The starting design is a 113-residue nanobody directed against the small subunit of acetolactate synthase isozyme 1. All structures and binding outcomes described here are predictions, with no experimental affinity data behind them.

Target sequence: MQKQHDNVILELTVRNHPGVMTHVCGLFARRAFNVEGILCLPIQGSEHSRIWLLVNDDQRLEQMMAQIDKLEDVTNVARNQSDPTMFNKIAVFFE

Starting nanobody sequence: QVQLQESGGGLVQAGGSLRLSCAASGNTSELYLMGWYRQAPGKEREFVAAITWDGRTSYADSVKGRFTISRDNAKNTVYLQMNSLKPEDTAVYYCASTLGQYWGQGTQVTVSS

Backbone model:
């Protein structure tokens, strides 16, 4: 069993369509899988956005990623391609 | 992939100024959070300053009021203006795109008393 503070960052590429964030968050909510942090930013010069999800490293995570990948507006799902402390670094701007 | 190239380091007397530049090339569409970090010999790398894509800034307490971070998105370049330099500012300064885990090679800043 992995430690509770072993966090994972998921990186999603999504189409900039209305409701995409609702679908992503709803998938987690329906499975009672808590999301500890969310950042969504447009990719410059693209019709896509990047979503970062901070989640616990849970044995269900691979199955969750497969479900995210099936969502219509999600074109890519990856994990751990980002600085694992990124949400802490962003928080310094809200002091 | 993103490549970061620092420049502008050098030797300066205490009280002096330097301006560091960090030019980004490659896929620059996701440079949301850019920052400067520094590492003195035998010490851990430490945060200096950061700037968001929309211009919000944050500074380490040790450099507030002396250093200014800025960016020119048209040139994909981030700057660090360092004023009132002290010997304790001596370090290798690294530019980073911290969300994407990209780092420059570093530029040496040496402040002599």
């Amino acid at each position: 069993m992995q430690k509770q503070h072993d966090n994972v960052i998921l990186e999603l590429t999504v189409r900039n369509h209305p409701g995409v964030m609702t679908h992503v968050c709803g998938l987690f909510a329906r499975r009672a899988f808590n999301v500890e942090g969310i950042l969504c930013l447009p990719i410059q010069g693209s019709e896509h956005s990047r979503i970062w999800l901070l989640v616990n490293d849970d044995q269900r995570l691979e199955q969750m990623m497969a479900q995210i990948d099936k969502l219509e507006d999600v074109t890519n799902v990856a994990r751990n391609q980002s600085d694992p402390t990124m949400f802490n670094k962003i928080a310094v701007f809200f002091e | 992939q993103v490549q970061l190239q620092e420049s502008g380091g050098g030797l300066v007397q205490a009280g002096g100024s330097l301006r560091l530049s960090c030019a980004a090339s490659g896929n620059t569409s996701e440079l949301y959070l850019m920052g400067w970090y520094r590492q003195a010999p035998g010490k851990e790398r430490e945060f200096v300053a950061a700037i968001t894509w929309d211009g919000r800034t944050s500074y380490a307490d040790s450099v507030k009021g002396r250093f200014t971070i800025s960016r020119d998105n048209a040139k994909n370049t981030v700057y660090l203006q360092m004023n009132s330099l002290k010997p304790e500012d001596t370090a290798v300064y690294y530019c980073a795109s911290t969300l994407g885990q990209y780092w420059g090679q570093g530029t040496q800043v040496t402040v002599s008393s």

Residues are numbered sequentially along each chain, not by an antibody scheme. The nanobody's three binding loops, CDR1 to CDR3, cover target strands, loops and a helical stretch. In CDR1, Ser29 makes a backbone-to-backbone hydrogen bond with target Gln44, while Glu30 rests on target Ile43 and forms a salt bridge with target Arg50. Binder Tyr32 lies against target Leu41, Pro42 and Trp52 and hydrogen-bonds to the Pro42 backbone.

Binder Leu33 and the CDR2 residues Ala50, Thr52 and Ser58 gather around the target's helical Phe93, and binder Trp53 touches target Leu41. In CDR3, Thr98 meets target Lys89. Binder Leu99 nestles against target Trp52, Met86 and Ile90, with a backbone hydrogen bond to target Asp83, and binder Gln101 sits on target Ser82 and Asp83.

## Variant 1: Ser29 to Tyr

In the calculations, Ser29 to Tyr appears to compromise binding severely. The serine fits against target Gln44, but the variant yields no reliable pose. A backbone hydrogen bond does not itself require serine, so the likely difficulty is accommodating a large ring beside the target loop. The starting design remains the running best.

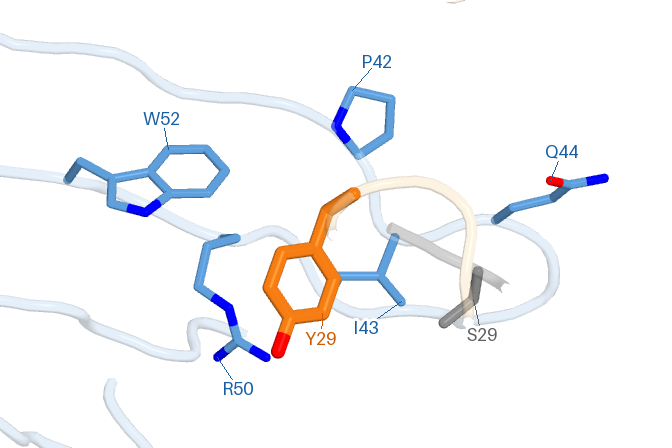
Ser29 to Tyr, overlaid on the earlier pose near target Ile43, Gln44 and Arg50, with the old side chain gray, the new one orange and target residues blue. The close-ups each come from a single predicted structure, whose polar contacts are dashed; some don't hold up in repeat predictions, and the text doesn't count them.

## Variant 2: Glu30 to Asp, Gln101 to Asp

For Glu30 to Asp with Gln101 to Asp, the prediction is a probable loss in affinity. The variant cannot be placed with confidence, so explanations rest on the old contacts. Aspartate has less reach than glutamate toward target Ile43 and Arg50. At binder position 101, it replaces a neutral hydrogen-bonding group with a negative charge near target Asp83. Either could contribute, and neither is kept.

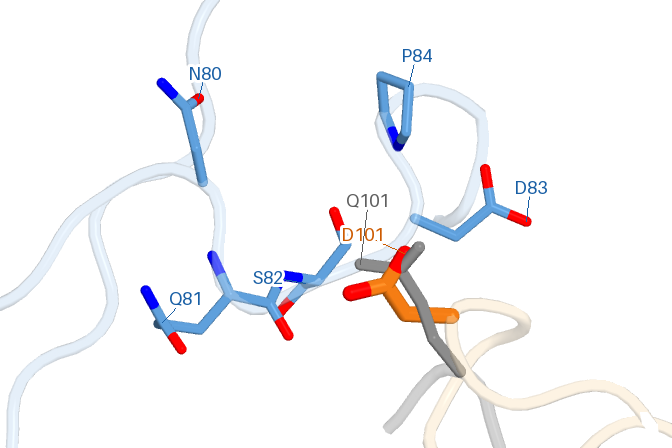
Gln101 to Asp beside target Gln81, Ser82 and Asp83.

## Variant 3: Thr52 to Phe

Thr52 to Phe makes predicted binding stronger. The CDR2 threonine touches only target Phe93, whereas phenylalanine also reaches target Ile90, probably covering more of this hydrophobic helix face. Binder Trp53 gains contact with target Pro42 and binder Arg56 with target Phe94, although binder Ala50 leaves Phe93. The variant becomes the running best.

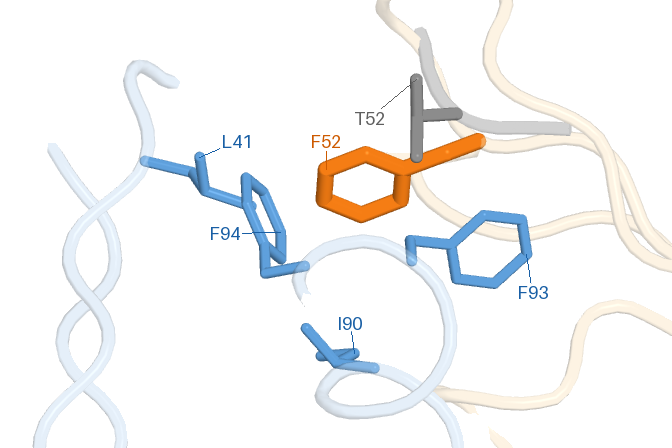
Thr52 to Phe among target Leu41, Ile90, Phe93 and Phe94.

## Variant 4: Gly100 to Tyr, Gln101 to Ser

Gly100 to Tyr with Gln101 to Ser is computed to give tighter binding. The glycine only grazes target Gln81, while tyrosine lies against target Trp52 and Ser82 and hydrogen-bonds to target Arg50. A ring with a polar tip plausibly suits this mixed surface. Binder Ser101 trades the glutamine's hydrogen bond to the Ser82 backbone for one to target Asp83, and binder Leu33 picks up target Lys89. The credit cannot be divided, and both substitutions enter the running best.

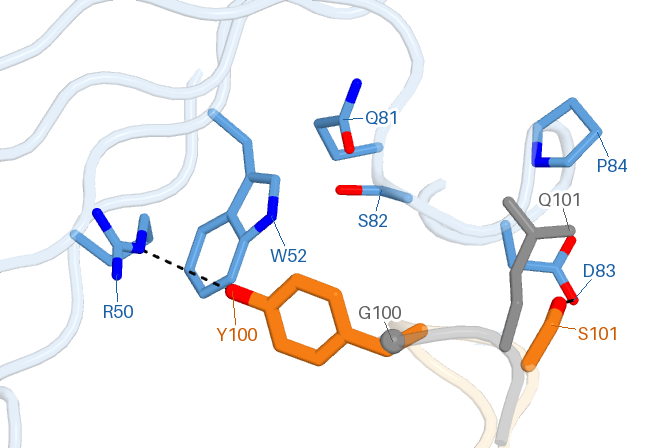
Gly100 to Tyr and Gln101 to Ser near target Arg50, Trp52, Ser82 and Asp83.

## Variant 5: Ser29 to Tyr, Trp53 to Leu

Combining Ser29 to Tyr with Trp53 to Leu is predicted to be highly detrimental. No dependable pose shows what becomes of the serine's contact with target Gln44 or the tryptophan's with target Leu41. Tyr29 is the likelier cause, given its effect alone in variant 1. The running best is unchanged.

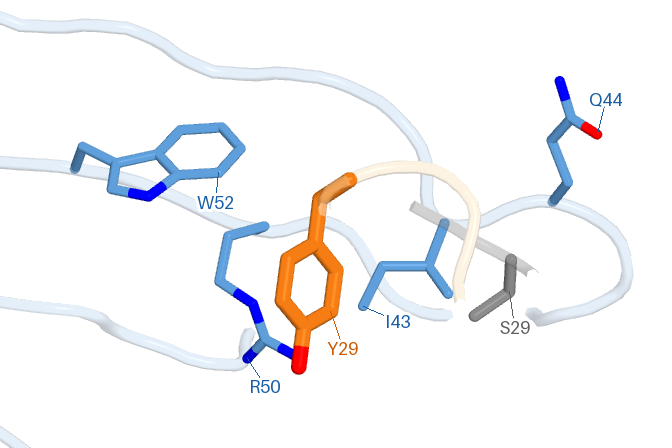
Ser29 to Tyr, superimposed on the earlier pose beside target Ile43, Gln44, Arg50 and Trp52.

## Variant 6: Trp53 to Leu, Thr98 to Ile

In the model, Trp53 to Leu with Thr98 to Ile appears to be neutral. The smaller Leu53 leaves target Leu41 and only brushes target Gln44. Isoleucine, branched like threonine but nonpolar, still meets target Lys89, suggesting that this contact needs no hydroxyl. Binder Leu33 loses Lys89 and binder Arg56 loses target Phe94, with little net effect. Neither substitution is retained.

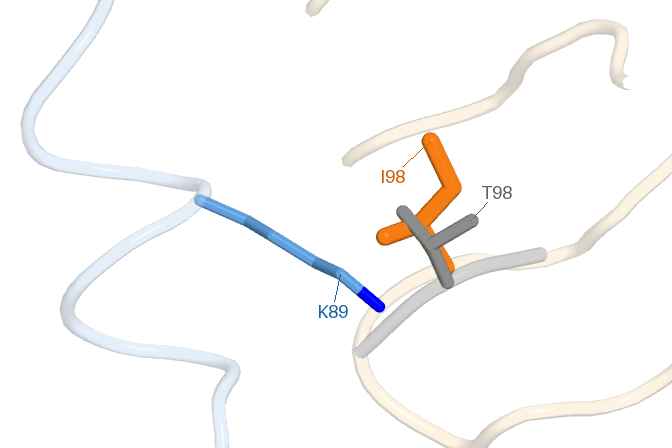
Thr98 to Ile next to target Lys89.

## Variant 7: Trp53 to Leu

For Trp53 to Leu alone, the prediction is probably no real difference. The tryptophan's contact with target Leu41 disappears, and leucine finds no lasting partner. This CDR2 ring therefore seems to contribute little despite its size. The running best keeps Trp53.

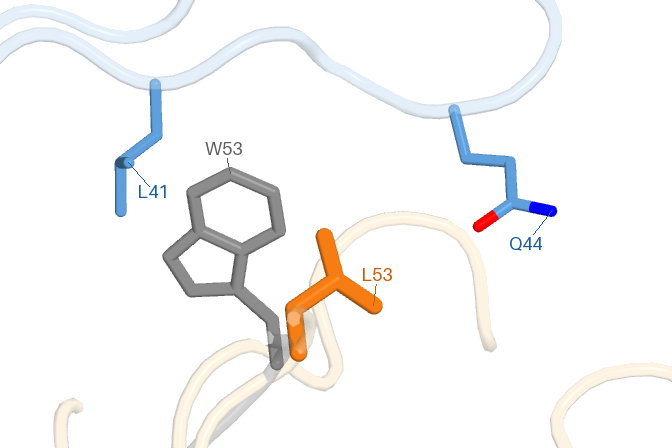
Trp53 to Leu near target Leu41 and Gln44.

## Variant 8: Leu33 to Phe, Trp53 to Leu

Leu33 to Phe with Trp53 to Leu makes predicted binding weaker. Binder Phe33 keeps target Phe93 and exchanges target Lys89 for Ile90, while Leu53 again leaves target Leu41 and skims Gln44. Binder Phe52 loses Ile90 and binder Arg56 loses target Phe94. Conversely, binder Phe47 and Ser58 engage target Val92, and binder Ala50 returns to Phe93.

These mixed changes do not clearly explain the decline. Leu53 alone is neutral, which points to Phe33 or to the combination. The pair is not adopted.

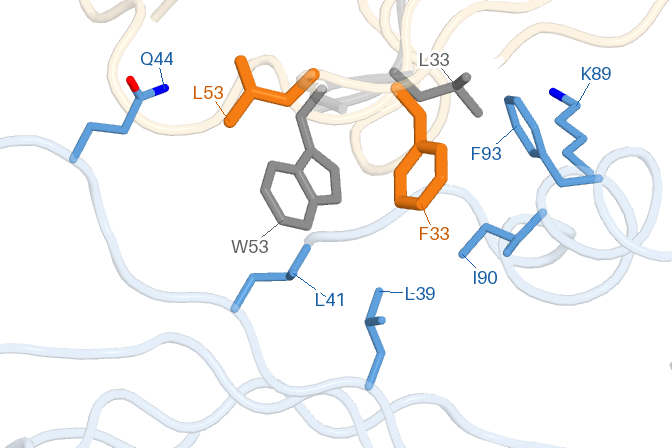
Leu33 to Phe and Trp53 to Leu with target Leu41, Gln44, Lys89, Ile90 and Phe93.

## Variant 9: Thr57 to Pro, Ser58 to Ala

Thr57 to Pro with Ser58 to Ala is computed to give weaker binding. Before and after, binder position 57 hardly meets target Phe93 and position 58 rests on it. The losses lie elsewhere in CDR2, where Phe52, Trp53 and Arg56 part from target Ile90, Leu41 and Phe94, respectively. Proline restricts the backbone and may shift the loop, but its effect is not isolated. The running best stands.

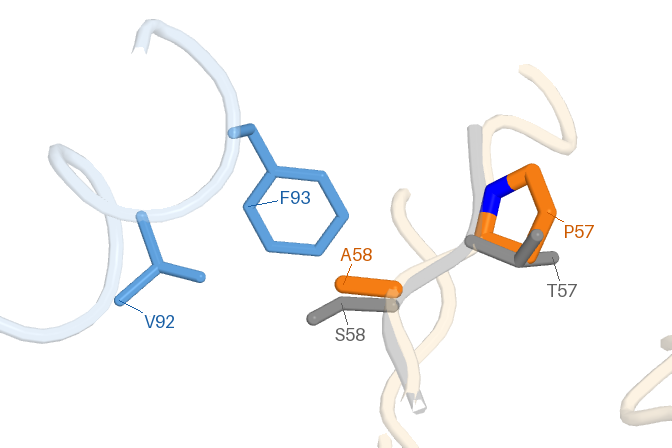
Thr57 to Pro and Ser58 to Ala beside target Val92 and Phe93.

## Variant 10: Tyr32 to Gln, Tyr100 to Val

The predicted effect of Tyr32 to Gln with Tyr100 to Val is strongly detrimental. No convincing pose emerges. Both tyrosines lie against target Trp52, and they hydrogen-bond to the target's Pro42 backbone and Arg50, respectively. Glutamine lacks the broad ring, and valine lacks both the reach and the hydroxyl, so two supports are probably lost together. Both tyrosines stay.

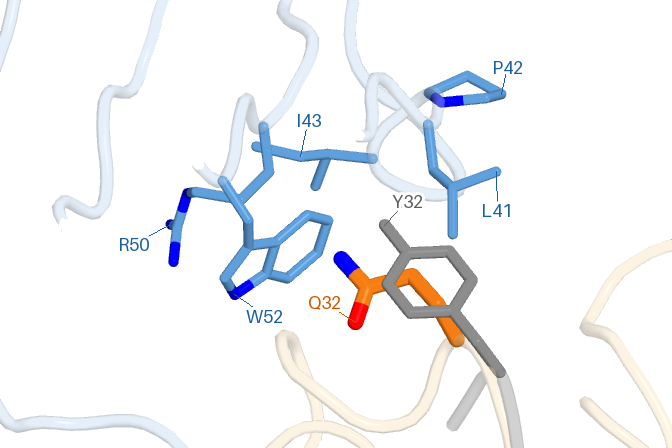
Tyr32 to Gln near target Leu41, Pro42 and Trp52.

## Variant 11: Phe52 to Leu, Ser101 to Asp

According to the model, Phe52 to Leu with Ser101 to Asp appears to leave binding about the same. Leucine holds target Phe93 but not Ile90, and aspartate replaces the hydrogen bond to target Asp83 with a close approach of like charges. The contacts do not explain why this costs so little. A nonaromatic hydrophobe may suffice at binder position 52, and the tolerance of Asp101 cautions against blaming it for variant 2. Neither substitution is carried forward.

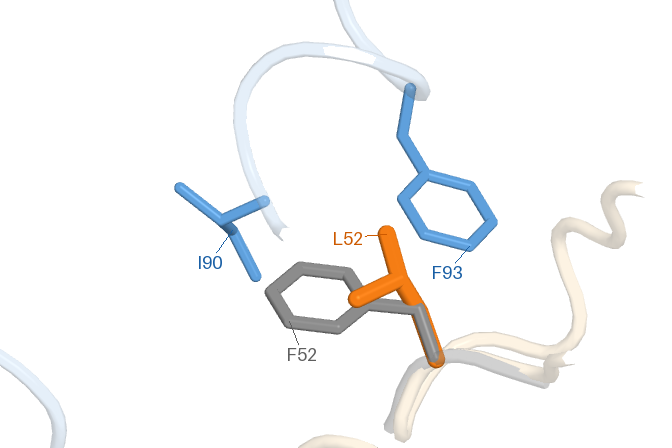
Phe52 to Leu beside target Ile90 and Phe93.

## Variant 12: Tyr32 to Arg, Tyr100 to Ile

For Tyr32 to Arg with Tyr100 to Ile, the prediction is a probable large loss in affinity. The binding position is again uncertain. Arginine brings a flexible, charged chain to the largely nonpolar patch of target Leu41, Pro42 and Trp52, and isoleucine cannot reproduce the hydrogen bond to target Arg50. Either mismatch could be responsible, and the running best is unaltered.

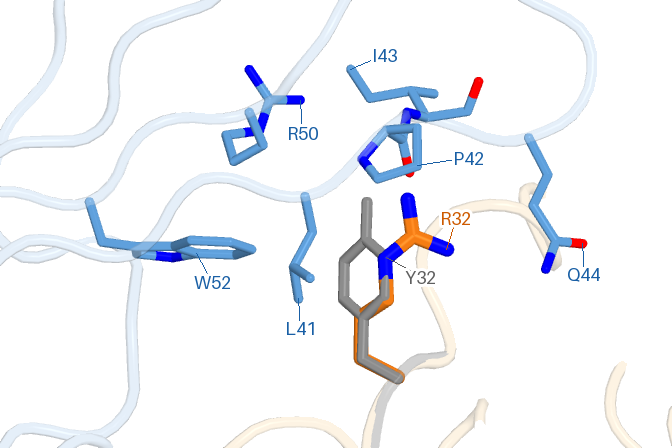
Tyr32 to Arg, laid onto the earlier pose near target Leu41, Pro42, Arg50 and Trp52.

## Variant 13: Ser29 to Tyr

On the current running best, Ser29 to Tyr makes predicted binding much weaker. This time a pose is available, in which Tyr29 abandons target Gln44 for target Arg50 and Trp52. Binder Glu30 loses both target Ile43 and its salt bridge, and binder Tyr32 loses Trp52. Binder Tyr100 gains hydrogen bonds to target Glu11 and Trp52, apparently without compensating. The bulky ring seems to dislodge CDR1 from its usual partners, and Ser29 stays.

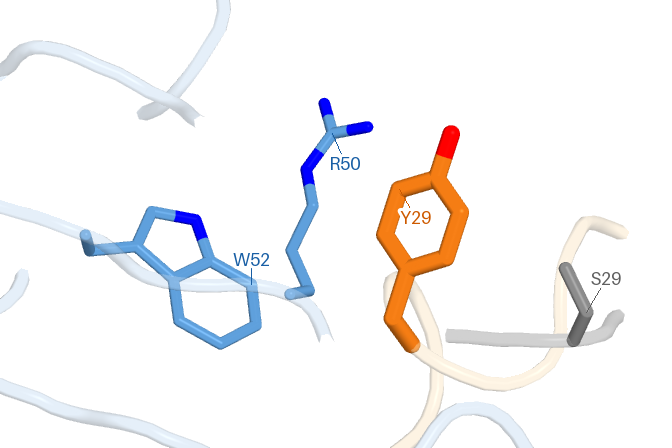
Ser29 to Tyr near target Arg50 and Trp52, with the old binder laid onto the new pose.

## Variant 14: Tyr32 to His, Tyr100 to Met

Tyr32 to His with Tyr100 to Met is computed to loosen binding. Histidine preserves contact with target Leu41 and the hydrogen bond to the target Pro42 backbone, but no longer lies against Pro42 or Trp52. Methionine only grazes target Trp52 and Gln81, with no bond to Arg50. Binder Leu33, Trp53 and Arg56 also lose contacts, while binder Ala50 regains target Phe93. Histidine's partial mimicry of tyrosine may explain why the decline is milder than in variants 10 and 12. The pair is set aside.

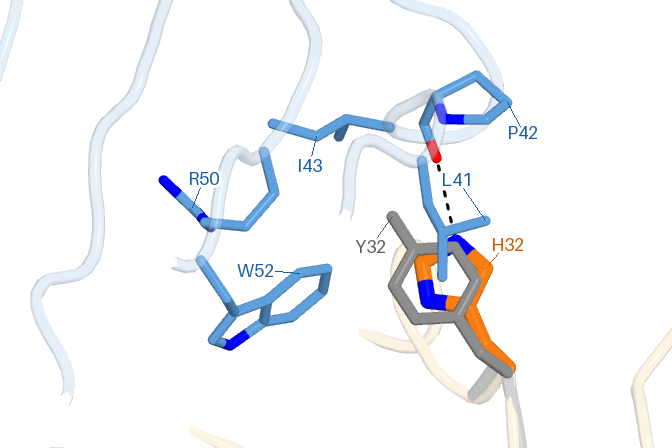
Tyr32 to His near target Leu41, Pro42 and Trp52.

## Variant 15: Tyr32 to Leu, Ser101 to Thr

Tyr32 to Leu with Ser101 to Thr is predicted to be markedly detrimental. The model settles on no trustworthy pose. Threonine retains a hydroxyl that could in principle bond to target Asp83, whereas leucine has neither tyrosine's ring nor its polar tip. With Tyr100 intact here, suspicion falls mainly on binder position 32, where hydrophobicity alone may be insufficient. Neither substitution is kept.

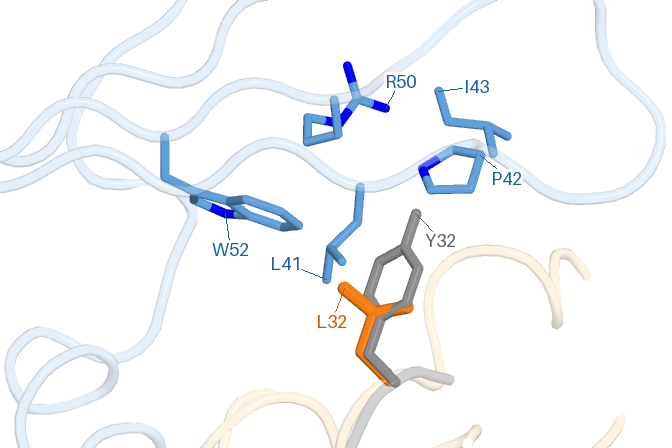
Tyr32 to Leu, overlaid on the earlier pose near target Leu41, Pro42 and Trp52.

## Variant 16: Glu30 to Asp, Tyr100 to Met

In the calculations, Glu30 to Asp with Tyr100 to Met appears to compromise binding greatly. Aspartate keeps the salt bridge to target Arg50 but loses target Ile43. Methionine touches target Trp52 but loses Ser82 and the hydrogen bond to Arg50. Binder Ser101 switches its bond to the backbone of target Asp83, and binder Trp53 leaves target Leu41. New contacts from binder Tyr32 to the Ile43 backbone and from binder Leu33 to target Ile90 do not rescue the variant. Charge pairing alone seems insufficient around Arg50, and the running best stands.

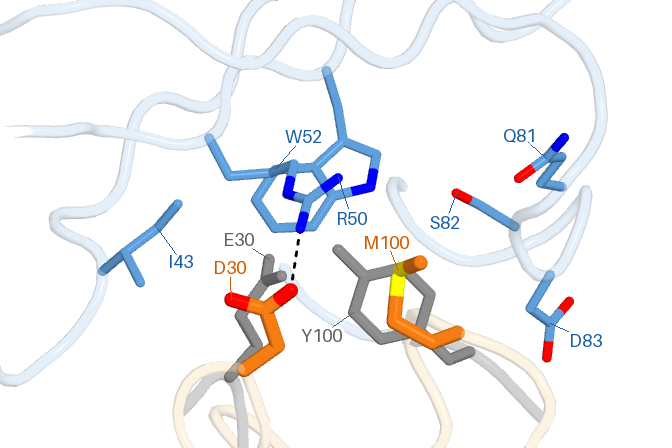
Glu30 to Asp and Tyr100 to Met with target Ile43, Arg50, Trp52 and Ser82.

## Variant 17: Ser58 to Ala

For Ser58 to Ala alone, the prediction is probably no meaningful change in affinity. Alanine rests on target Phe93 as serine does, and binder Ala50 also touches that ring. The hydroxyl seems dispensable here, so the loss in variant 9 more likely reflects Pro57 or the pairing. Ser58 is retained.

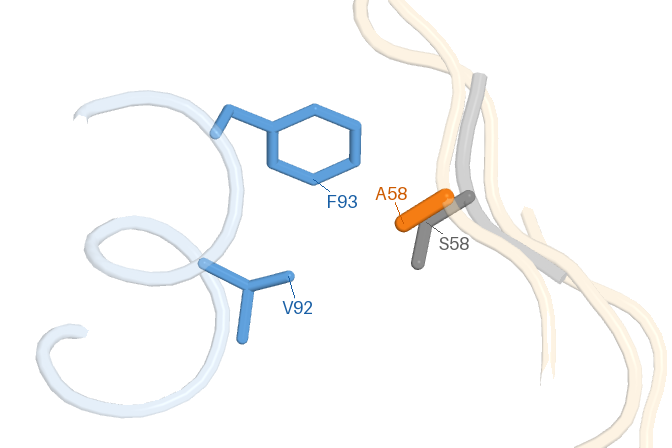
Ser58 to Ala beside target Val92 and Phe93.

## Variant 18: Leu33 to Phe, Thr57 to Pro

Leu33 to Phe with Thr57 to Pro makes predicted binding stronger. Binder Phe33 again trades target Lys89 for Ile90 while keeping Phe93, and Pro57, like threonine, scarcely touches Phe93. Binder Glu30 now also lies against target Arg50, and binder Tyr32 gains contact and a hydrogen bond with target Gln44 while leaving Trp52. Binder Phe52 loses Ile90, and binder Trp53 loses target Leu41.

Each substitution appears earlier in an unfavorable pair, so their effects seem to depend on context. Proline may shape CDR2 to accommodate the larger Phe33, though the contacts do not establish this. Both enter the running best.

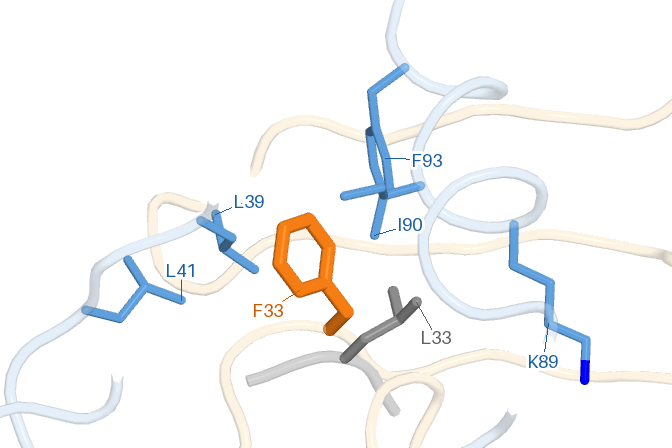
Leu33 to Phe among target Leu39, Leu41, Lys89, Ile90 and Phe93.

## The final design and the target's preferences

Variant 18 is the best design overall, carrying Leu33 to Phe, Thr52 to Phe, Thr57 to Pro, Gly100 to Tyr and Gln101 to Ser. It is predicted to bind far better than the starting design, with moderate confidence in the modelled interface.

Final nanobody sequence: QVQLQESGGGLVQAGGSLRLSCAASGNTSELYFMGWYRQAPGKEREFVAAIFWDGRPSYADSVKGRFTISRDNAKNTVYLQMNSLKPEDTAVYYCASTLYSYWGQGTQVTVSS

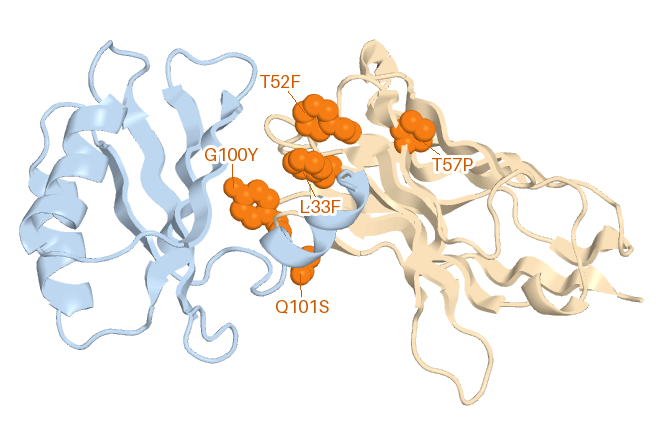
The final complex, with the target pale blue, the binder pale orange and side chains that differ from the start shown as orange spheres.

On the target's helical face, the predictions favor hydrophobic cover for Ile90 and Phe93. Binder position 52 does well with phenylalanine and may accept leucine, while Phe33 is favored only alongside Pro57. Binder Ala50, Arg56 and Ser58 complete the surround of Phe93, and Ser58 and framework Phe47 meet target Val92.

On the strands and adjoining loops, the predictions favor rings with polar tips: binder Tyr32 over target Leu41, Pro42 and Gln44, and binder Tyr100 over target Trp52 and Arg50. They also favor serine at binder position 29 against target Gln44, and glutamate at position 30 to span target Ile43 and Arg50. Binder Leu99, never varied, supplies hydrophobic contact with target Trp52 and Met86, and Ser101 offers a hydrogen bond to target Asp83. Binder positions 53, 58, 98 and 101 appear more tolerant.

The clearest change to avoid is a bulky tyrosine at binder position 29. The predictions also disfavor replacing Tyr32 or Tyr100 and shortening Glu30, although those substitutions are tested only in pairs.